The target is the asymmetrical bis(5'-nucleosyl)-tetraphosphatase of a Candidatus Woesearchaeota archaeon, an enzyme of the family that cleaves dinucleoside tetraphosphates; the sequence shown may be one domain of it. The binder is a minibinder of 75 residues. Structures and outcomes alike are computed rather than measured, so every statement about binding here is a prediction read from models.

Target sequence: MVKQVSSGAIIFNENNERKYLLLLKGKYFEFVKGYIEEGESEKETVKREVGEETGITEMEFVNGFREIYTFAYKWNGKLIFREVILYLIKTKIEQVNISYEHDSFKWLTYQEALNIISFKNMKEILTKANNYLDNSLNKYI

Starting design: MDIYQITYDEERHELKLEAPDGGYLVIDLDENPEGRIIEKMIEFFRSQGVELTDEDIEAVREFVQRLLARVKARQ

In the modelled complex, the binder's first strand lies along the target strand that runs from Ile68 to Tyr73. Binder residues Tyr4 and Ile6 pair with it through backbone hydrogen bonds to the target's Ala72 and Thr70. Beside this strand, the binder's Gln5, Lys16, Glu18 and Tyr24 face a polar patch formed by the target's Phe119, Lys120, Asn121 and Glu124. On the other side, the binder's helices cover the target's Phe81 with Met41, Phe45, Ala59, Val60 and Phe63, while Glu55, Asp56 and Arg70 form salt bridges with the target's Lys78, Lys74 and Glu83. This design is the first current lead.

The first step introduces I3F/E18T/F63L/R70I. Set against the target, this combination is a large predicted regression from the current lead, which therefore stands. Phe3 keeps the contact with the target's Phe71 and adds Tyr73 and Phe119, and Leu63 still covers Thr70 and Phe81. Thr18, however, has no steady target contact where Glu18 held the backbone of Lys120 and Asn121, and Ile70 rests on the target's Ile68 in place of the salt bridge with Glu83. An uncharged side chain at position 70 can pair with none of the charged groups nearby, which may contribute, but the four mutations cannot be separated.

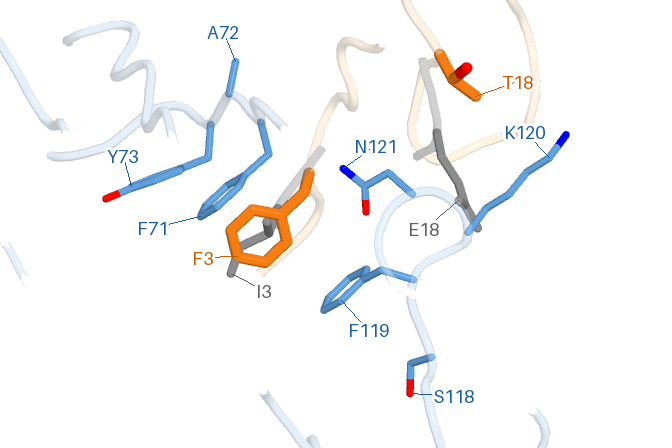
Close-up of I3F and E18T, with the old side chains in gray, the new ones in orange and target residues including Phe71, Tyr73, Phe119, Lys120 and Asn121 in blue. Dashes in these pictures mark polar contacts in a single prediction; the discussion ignores those that don't recur across predictions.

If P20A/F63Y were made, binding to the target would probably be improved, and both mutations are carried forward. Pro20, in a binder loop, only grazes the target's Phe119, whereas Ala20 sits against both Tyr28 and Phe119. Tyr63 keeps the contacts of Phe63 with the target's Thr70 and Phe81. The closer apolar contact at position 20 may help, though the pair was tried only together.

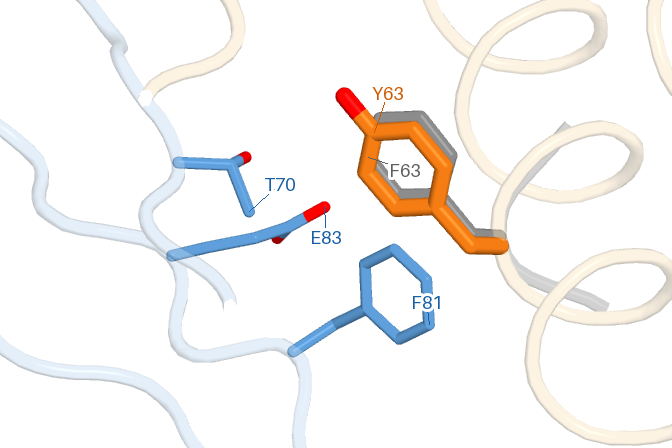
Close-up of F63Y beside the target's Thr70, Phe81 and Glu83.

Against the target, the Y4F/Q5D/E18K/A20E form is predicted to perform far worse than the current lead, and none of it is kept. Phe4 preserves both the backbone pairing and the packing at the target's Ala72. Asp5 exchanges contact with Phe119 for contact with Asn121. Lys18 gains a salt bridge with the target's Glu124 but gives up the hydrogen bonds of Glu18 and lies close to Lys120, while Glu20 loses the hold of Ala20 on Tyr28 and Phe119. Repulsion between Lys18 and the target's Lys120 is a likely contributor, not a proven one.

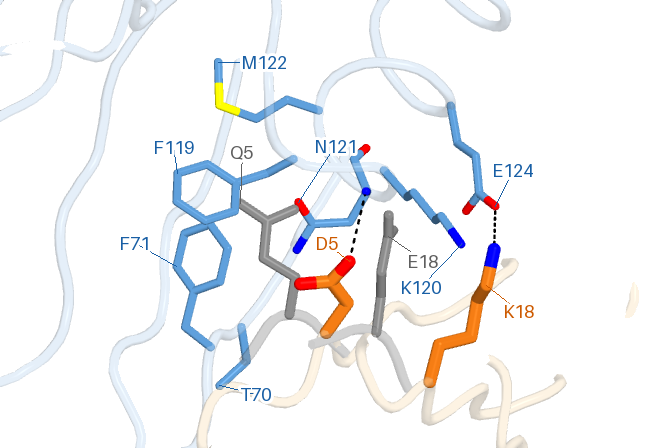
Close-up of Q5D and E18K near the target's Phe119, Lys120, Asn121 and Glu124.

The next step makes A59W/Y63N, entered as a large predicted regression from the current lead, which is unchanged. Trp59 still meets the target's Phe81 and now reaches Lys3 as well. Asn63 stays on Phe81 but no longer touches Thr70. A small polar side chain probably covers Phe81 less well than the aromatic ring of Tyr63, although the bulk of Trp59 may matter too.

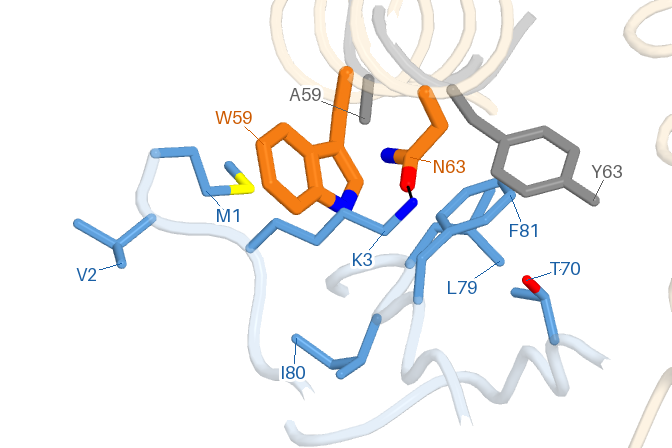
Close-up of A59W and Y63N near the target's Lys3, Thr70 and Phe81.

If K16H/E18R/Y24M/Y63G were made, binding would probably be strongly compromised; the current lead stays in place. His16 merely brushes Asn121 and Glu124, where Lys16 made a backbone hydrogen bond and a salt bridge respectively. Arg18 packs on the target's Lys120 but carries the same charge, Met24 loses the hydrogen bond of Tyr24 with Asn121, and Gly63 leaves Phe81 almost uncovered. Like charges at position 18 are one plausible cause among several.

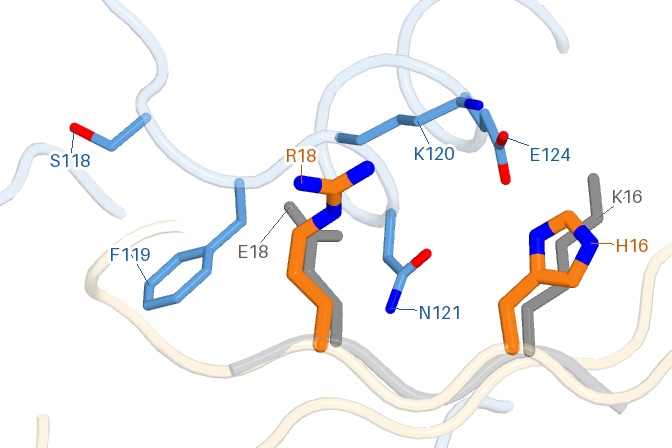
Close-up of E18R and K16H beside the target's Phe119, Lys120, Asn121 and Glu124.

Against the target, the E18D/A20K/E55D/D56S form is predicted to perform on a par with the current lead, and it is not adopted. Asp18 keeps the side-chain hydrogen bonds to the backbone of Lys120 and Asn121. Lys20 remains on Tyr28 and Phe119 and adds Ser118. Asp55 packs on the target's Lys78, and Ser56 loses the salt bridge with Lys74 yet still bonds to the backbone of Leu79, and now of Gly77. The replacements preserve most of the polar contacts, which may be why little changes.

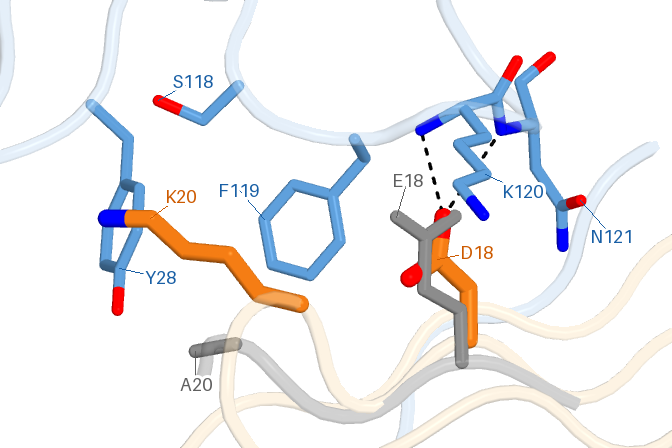
Close-up of E18D and A20K near the target's Tyr28, Ser118, Phe119, Lys120 and Asn121.

The step with Q5M/Y24L/D56H/V60E is again read as a large predicted regression from the current lead, which remains as before. Met5 gains broad contact with the target's Tyr69, Phe119, Asn121 and Met122. Leu24 loses the hydrogen bond of Tyr24 with Asn121, and His56 loses the salt bridge of Asp56 with Lys74 while keeping backbone hydrogen bonds. Glu60 still lies against Phe81, where a charged side chain probably suits the aromatic surface less well than valine. The combination does not show whether Met5 itself helps or harms.

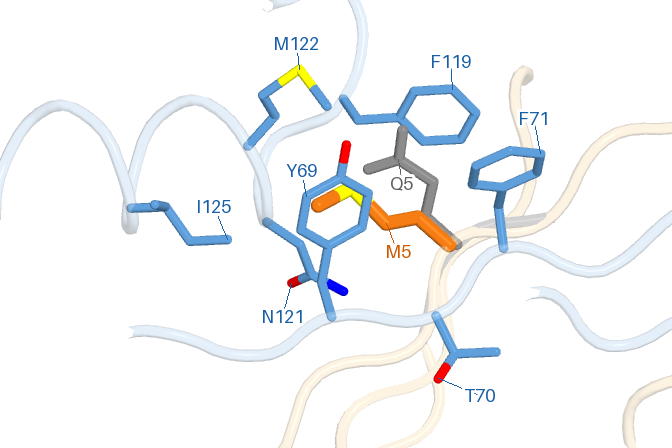
Close-up of Q5M among the target's Tyr69, Phe71, Phe119, Asn121 and Met122.

If Y24K/E51I were made, binding would probably be compromised, so neither mutation is retained. Tyr24 has a hydrogen bond with the target's Asn121; Lys24 lacks it and sits near Lys120. At position 51 the hydrogen bond to Lys74 comes from the binder's backbone and survives the change to isoleucine. The like charge at position 24 is thus the more visible difference, though the two mutations are not tested apart.

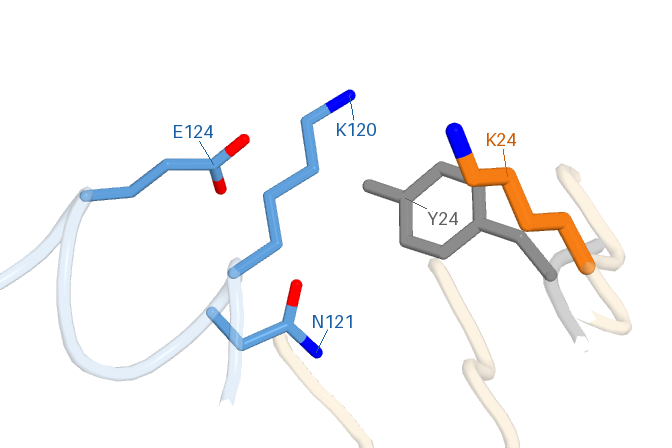
Close-up of Y24K beside the target's Lys120, Asn121 and Glu124.

Against the target, the E10P/E18S/E62R/R70E form is predicted to perform better than the current lead, and all four mutations are carried forward. Positions 10 and 62 have no steady target contact before or after. Ser18 only skims Phe119, Lys120 and Asn121, giving up the hydrogen bonds of Glu18. Glu70 replaces the salt bridge of Arg70 with the target's Glu83 by one with Lys3, although it now lies near Glu83 with the same charge. The new salt bridge may help, but the contacts do not fully account for the gain.

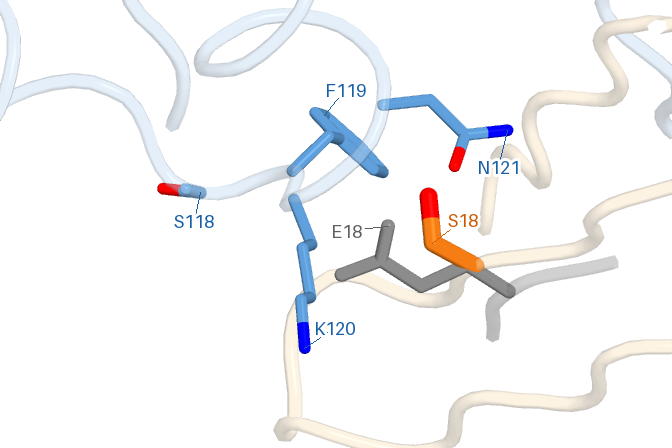
Close-up of E18S near the target's Ser118, Phe119, Lys120 and Asn121.

I3R/S18D follows, entered as no predicted change from the current lead, which is kept. Arg3 stays on the target's Phe71 but leaves Phe119; it forms a salt bridge with Glu30 and lies near the like-charged Lys25. Asp18 restores side-chain hydrogen bonds to the backbone of Lys120 and Asn121, without a predicted benefit overall. The favorable and unfavorable charges around Arg3 may roughly offset each other.

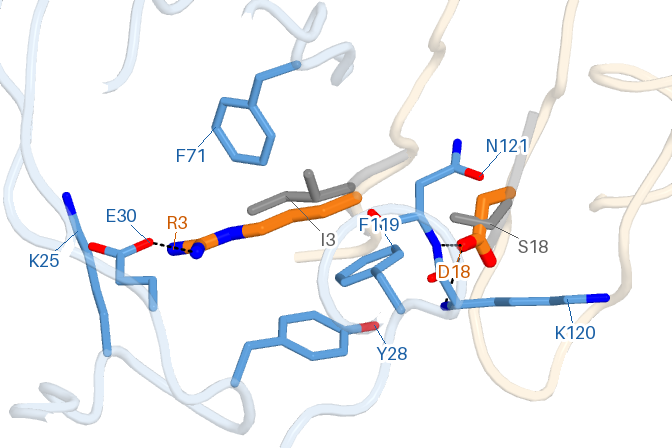
Close-up of I3R and S18D near the target's Lys25, Glu30, Phe71, Phe119, Lys120 and Asn121.

If K16H/F45Y were made, binding of the binder to the target would probably be compromised, and the current lead is retained. His16 keeps the backbone hydrogen bond to Asn121 and has a hydrogen bond, rather than a salt bridge, with Glu124. Phe45 packs firmly on the target's Ala72, Leu79 and Phe81; Tyr45 touches them only lightly. The added polar hydroxyl may fit this apolar site poorly, but the histidine cannot be excluded as a cause.

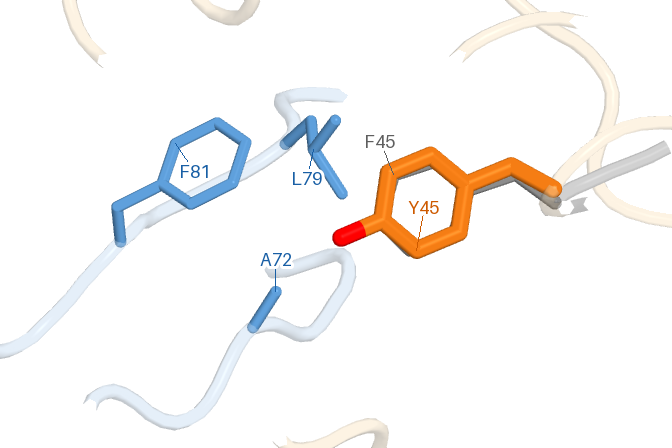
Close-up of F45Y against the target's Ala72, Leu79 and Phe81.

Against the target, the Q5R/A59V form is predicted to perform on a par with the current lead, and neither mutation is adopted. Arg5 keeps the backbone hydrogen bond to Asn121 and the contacts with Tyr69, Phe119 and Met122, and extends to Phe71. Val59 rests more firmly on the target's Phe81 than Ala59. Elsewhere, Phe45 loses contact with Ala72 and Leu79, and Glu55 with Lys78. These losses may cancel what the longer and larger side chains gain.

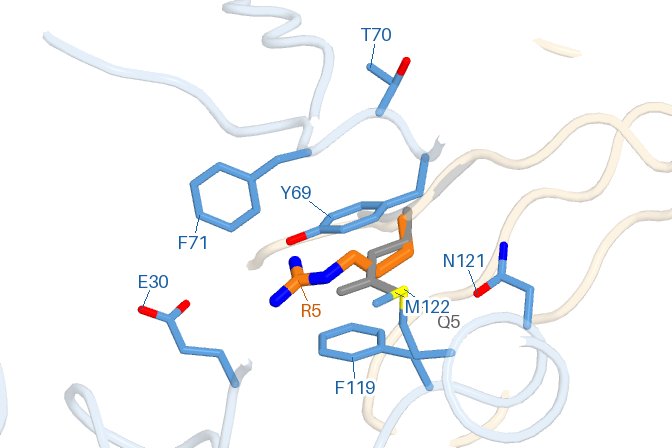
Close-up of Q5R among the target's Tyr69, Phe71, Phe119, Asn121 and Met122.

The I6K/S18D step is a large predicted regression from the current lead, which does not change. Lys6 retains the backbone pairing with the target's Thr70 and the contact with Phe81. Asp18 regains hydrogen bonds to the backbone of Lys120 and Asn121, much as it does beside I3R, where no change is predicted. Suspicion therefore falls on Lys6, whose charge is probably ill suited to a place against Phe81, but it is not tested alone.

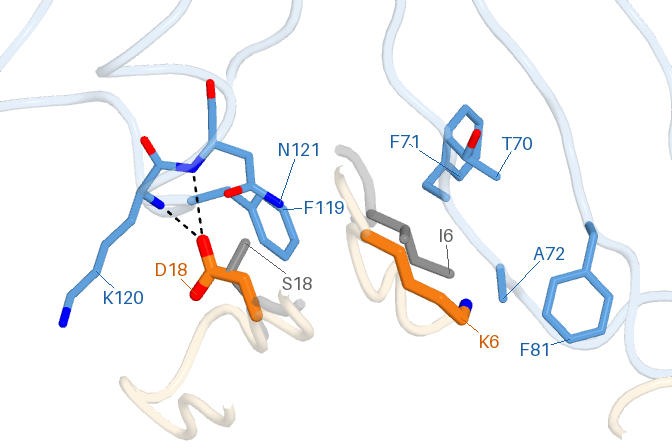
Close-up of I6K and S18D near the target's Thr70, Phe81, Phe119, Lys120 and Asn121.

If Q5K/S18L were made, binding would probably be strongly compromised, and the current lead stands. Lys5 forms a salt bridge with the target's Glu124 and touches Tyr69, Phe71, Asn121 and Ile125, but loses Phe119, Met122 and the backbone hydrogen bond to Asn121. Leu18 packs on Asn121 and gains a backbone hydrogen bond to it. The contacts do not settle which mutation is responsible, and the added salt bridge evidently does not rescue the prediction.

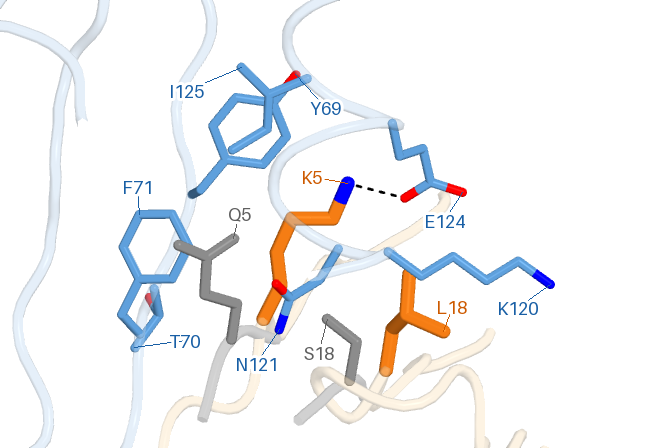
Close-up of Q5K and S18L near the target's Tyr69, Phe71, Asn121, Glu124 and Ile125.

Against the target, the Y4R/L17A form is predicted to perform worse than the current lead, so both mutations are dropped. Arg4 keeps the backbone pairing with the target's Ala72 but loses the packing that Tyr4 supplies. Position 17 brushes Asn121 lightly with either residue. A charged side chain is probably a poorer partner for Ala72 than an aromatic one, though L17A may also play a part.

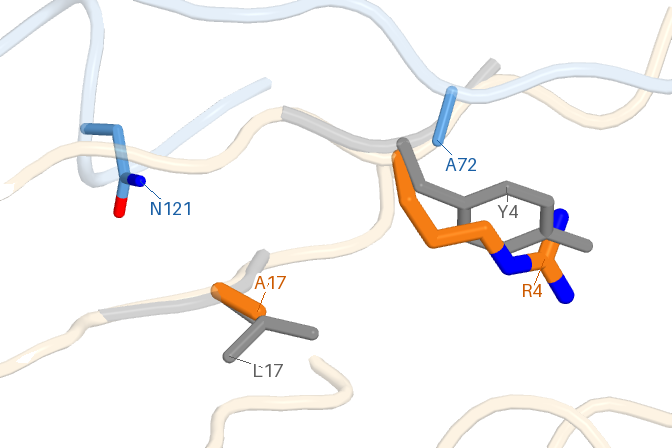
Close-up of Y4R and L17A near the target's Ala72 and Asn121.

R66V/E70K is entered as no predicted change from the current lead, and it is not taken up. Arg66 lies against the target's Lys3 despite their like charge; Val66 has no steady contact. Lys70 exchanges the salt bridge of Glu70 with Lys3 for one with Glu83. One salt bridge replacing another may explain the balance.

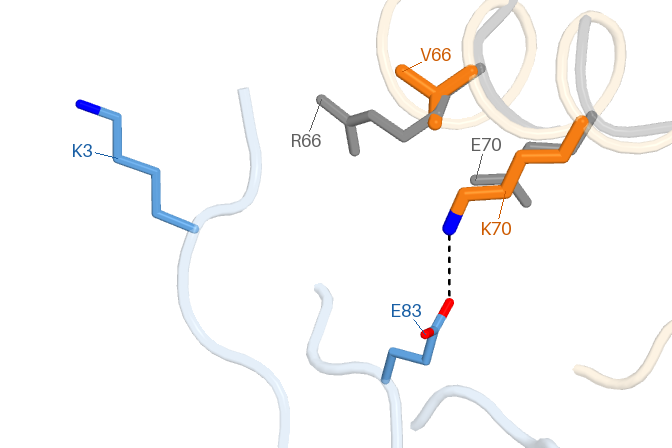
Close-up of E70K and R66V beside the target's Lys3 and Glu83.

If Q5I/K16L were made, binding to the target would probably be improved, and both mutations are carried forward. Ile5 keeps the backbone hydrogen bond to Asn121 and the contacts with Tyr69, Phe119 and Met122, and adds Phe71 and Asn121. Leu16 gives up the salt bridge of Lys16 with Glu124 but packs on Lys120 and Asn121, with its backbone hydrogen bond to Asn121 intact. Broader apolar contact may outweigh the lost charge pair, though the two mutations are not separated.

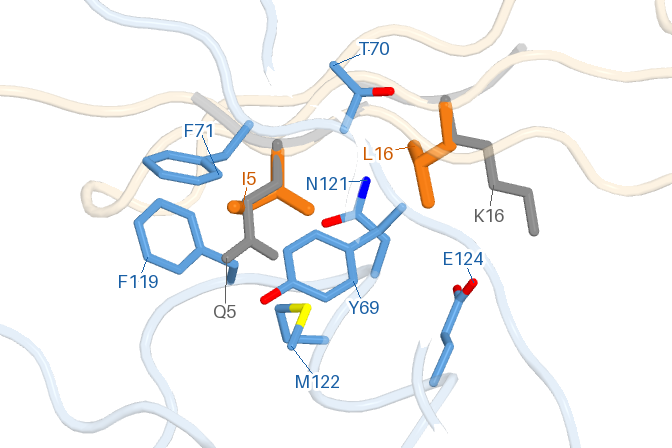
Close-up of Q5I and K16L near the target's Tyr69, Phe71, Phe119, Asn121, Met122 and Glu124.

This last lead is the overall best, and its predicted binding is far better than that of the starting design. It combines Q5I, E10P, K16L, E18S, P20A, E62R, F63Y and R70E.

Final design: MDIYIITYDPERHELLLSAADGGYLVIDLDENPEGRIIEKMIEFFRSQGVELTDEDIEAVRRYVQRLLAEVKARQ

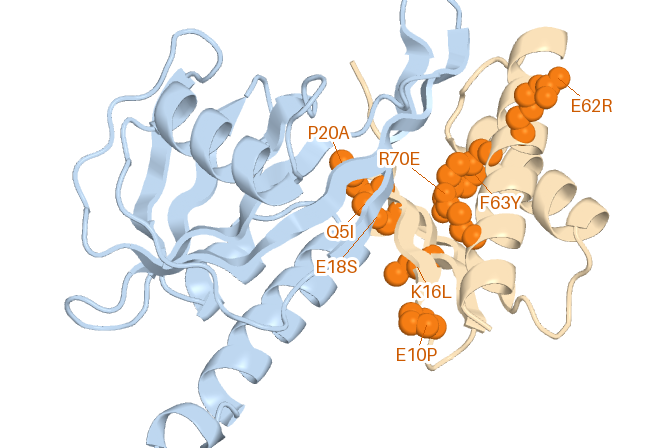
The whole final complex, with the target in pale blue, the binder in pale orange and the side chains that differ from the start as orange spheres.

Taken together, the predictions favor a binder whose first strand pairs with the target's Thr70 and Ala72 and carries apolar or aromatic side chains. Tyr4 and Ile6 serve this role, and charged replacements at both positions accompany poorer predictions. At position 5, isoleucine belongs to an improved pair and arginine to a neutral one, while aspartate, lysine and methionine occur only in large regressions, always with other mutations.

The target's Phe81 calls for a snug apolar cover. Phe45 and Val60 fit this need, and position 63 favors an aromatic ring: leucine, asparagine and glycine there all fall in large regressions. At position 59, valine appears tolerable, whereas tryptophan appears only in a large regression. Near the target's Lys74 and Lys78, acidic Asp56 and Glu55 make sensible partners, although the neutral result with D56S and E55D suggests some latitude.

Around the target's Lys120 and Asn121, the predictions favor keeping Tyr24, since methionine, leucine and lysine all accompany poorer outcomes. Position 18 accepts glutamate, aspartate or serine in at least some settings, but lysine and arginine are best avoided beside Lys120. Leucine at position 16 looks favorable, and histidine does not. Small Ala20 suits the target's Tyr28 and Phe119, while glutamate there loses that contact. At position 70, either charge can find a partner in Lys3 or Glu83. Because nearly every lesson comes from combined mutations, each is a lead for single-mutation tests rather than a settled rule.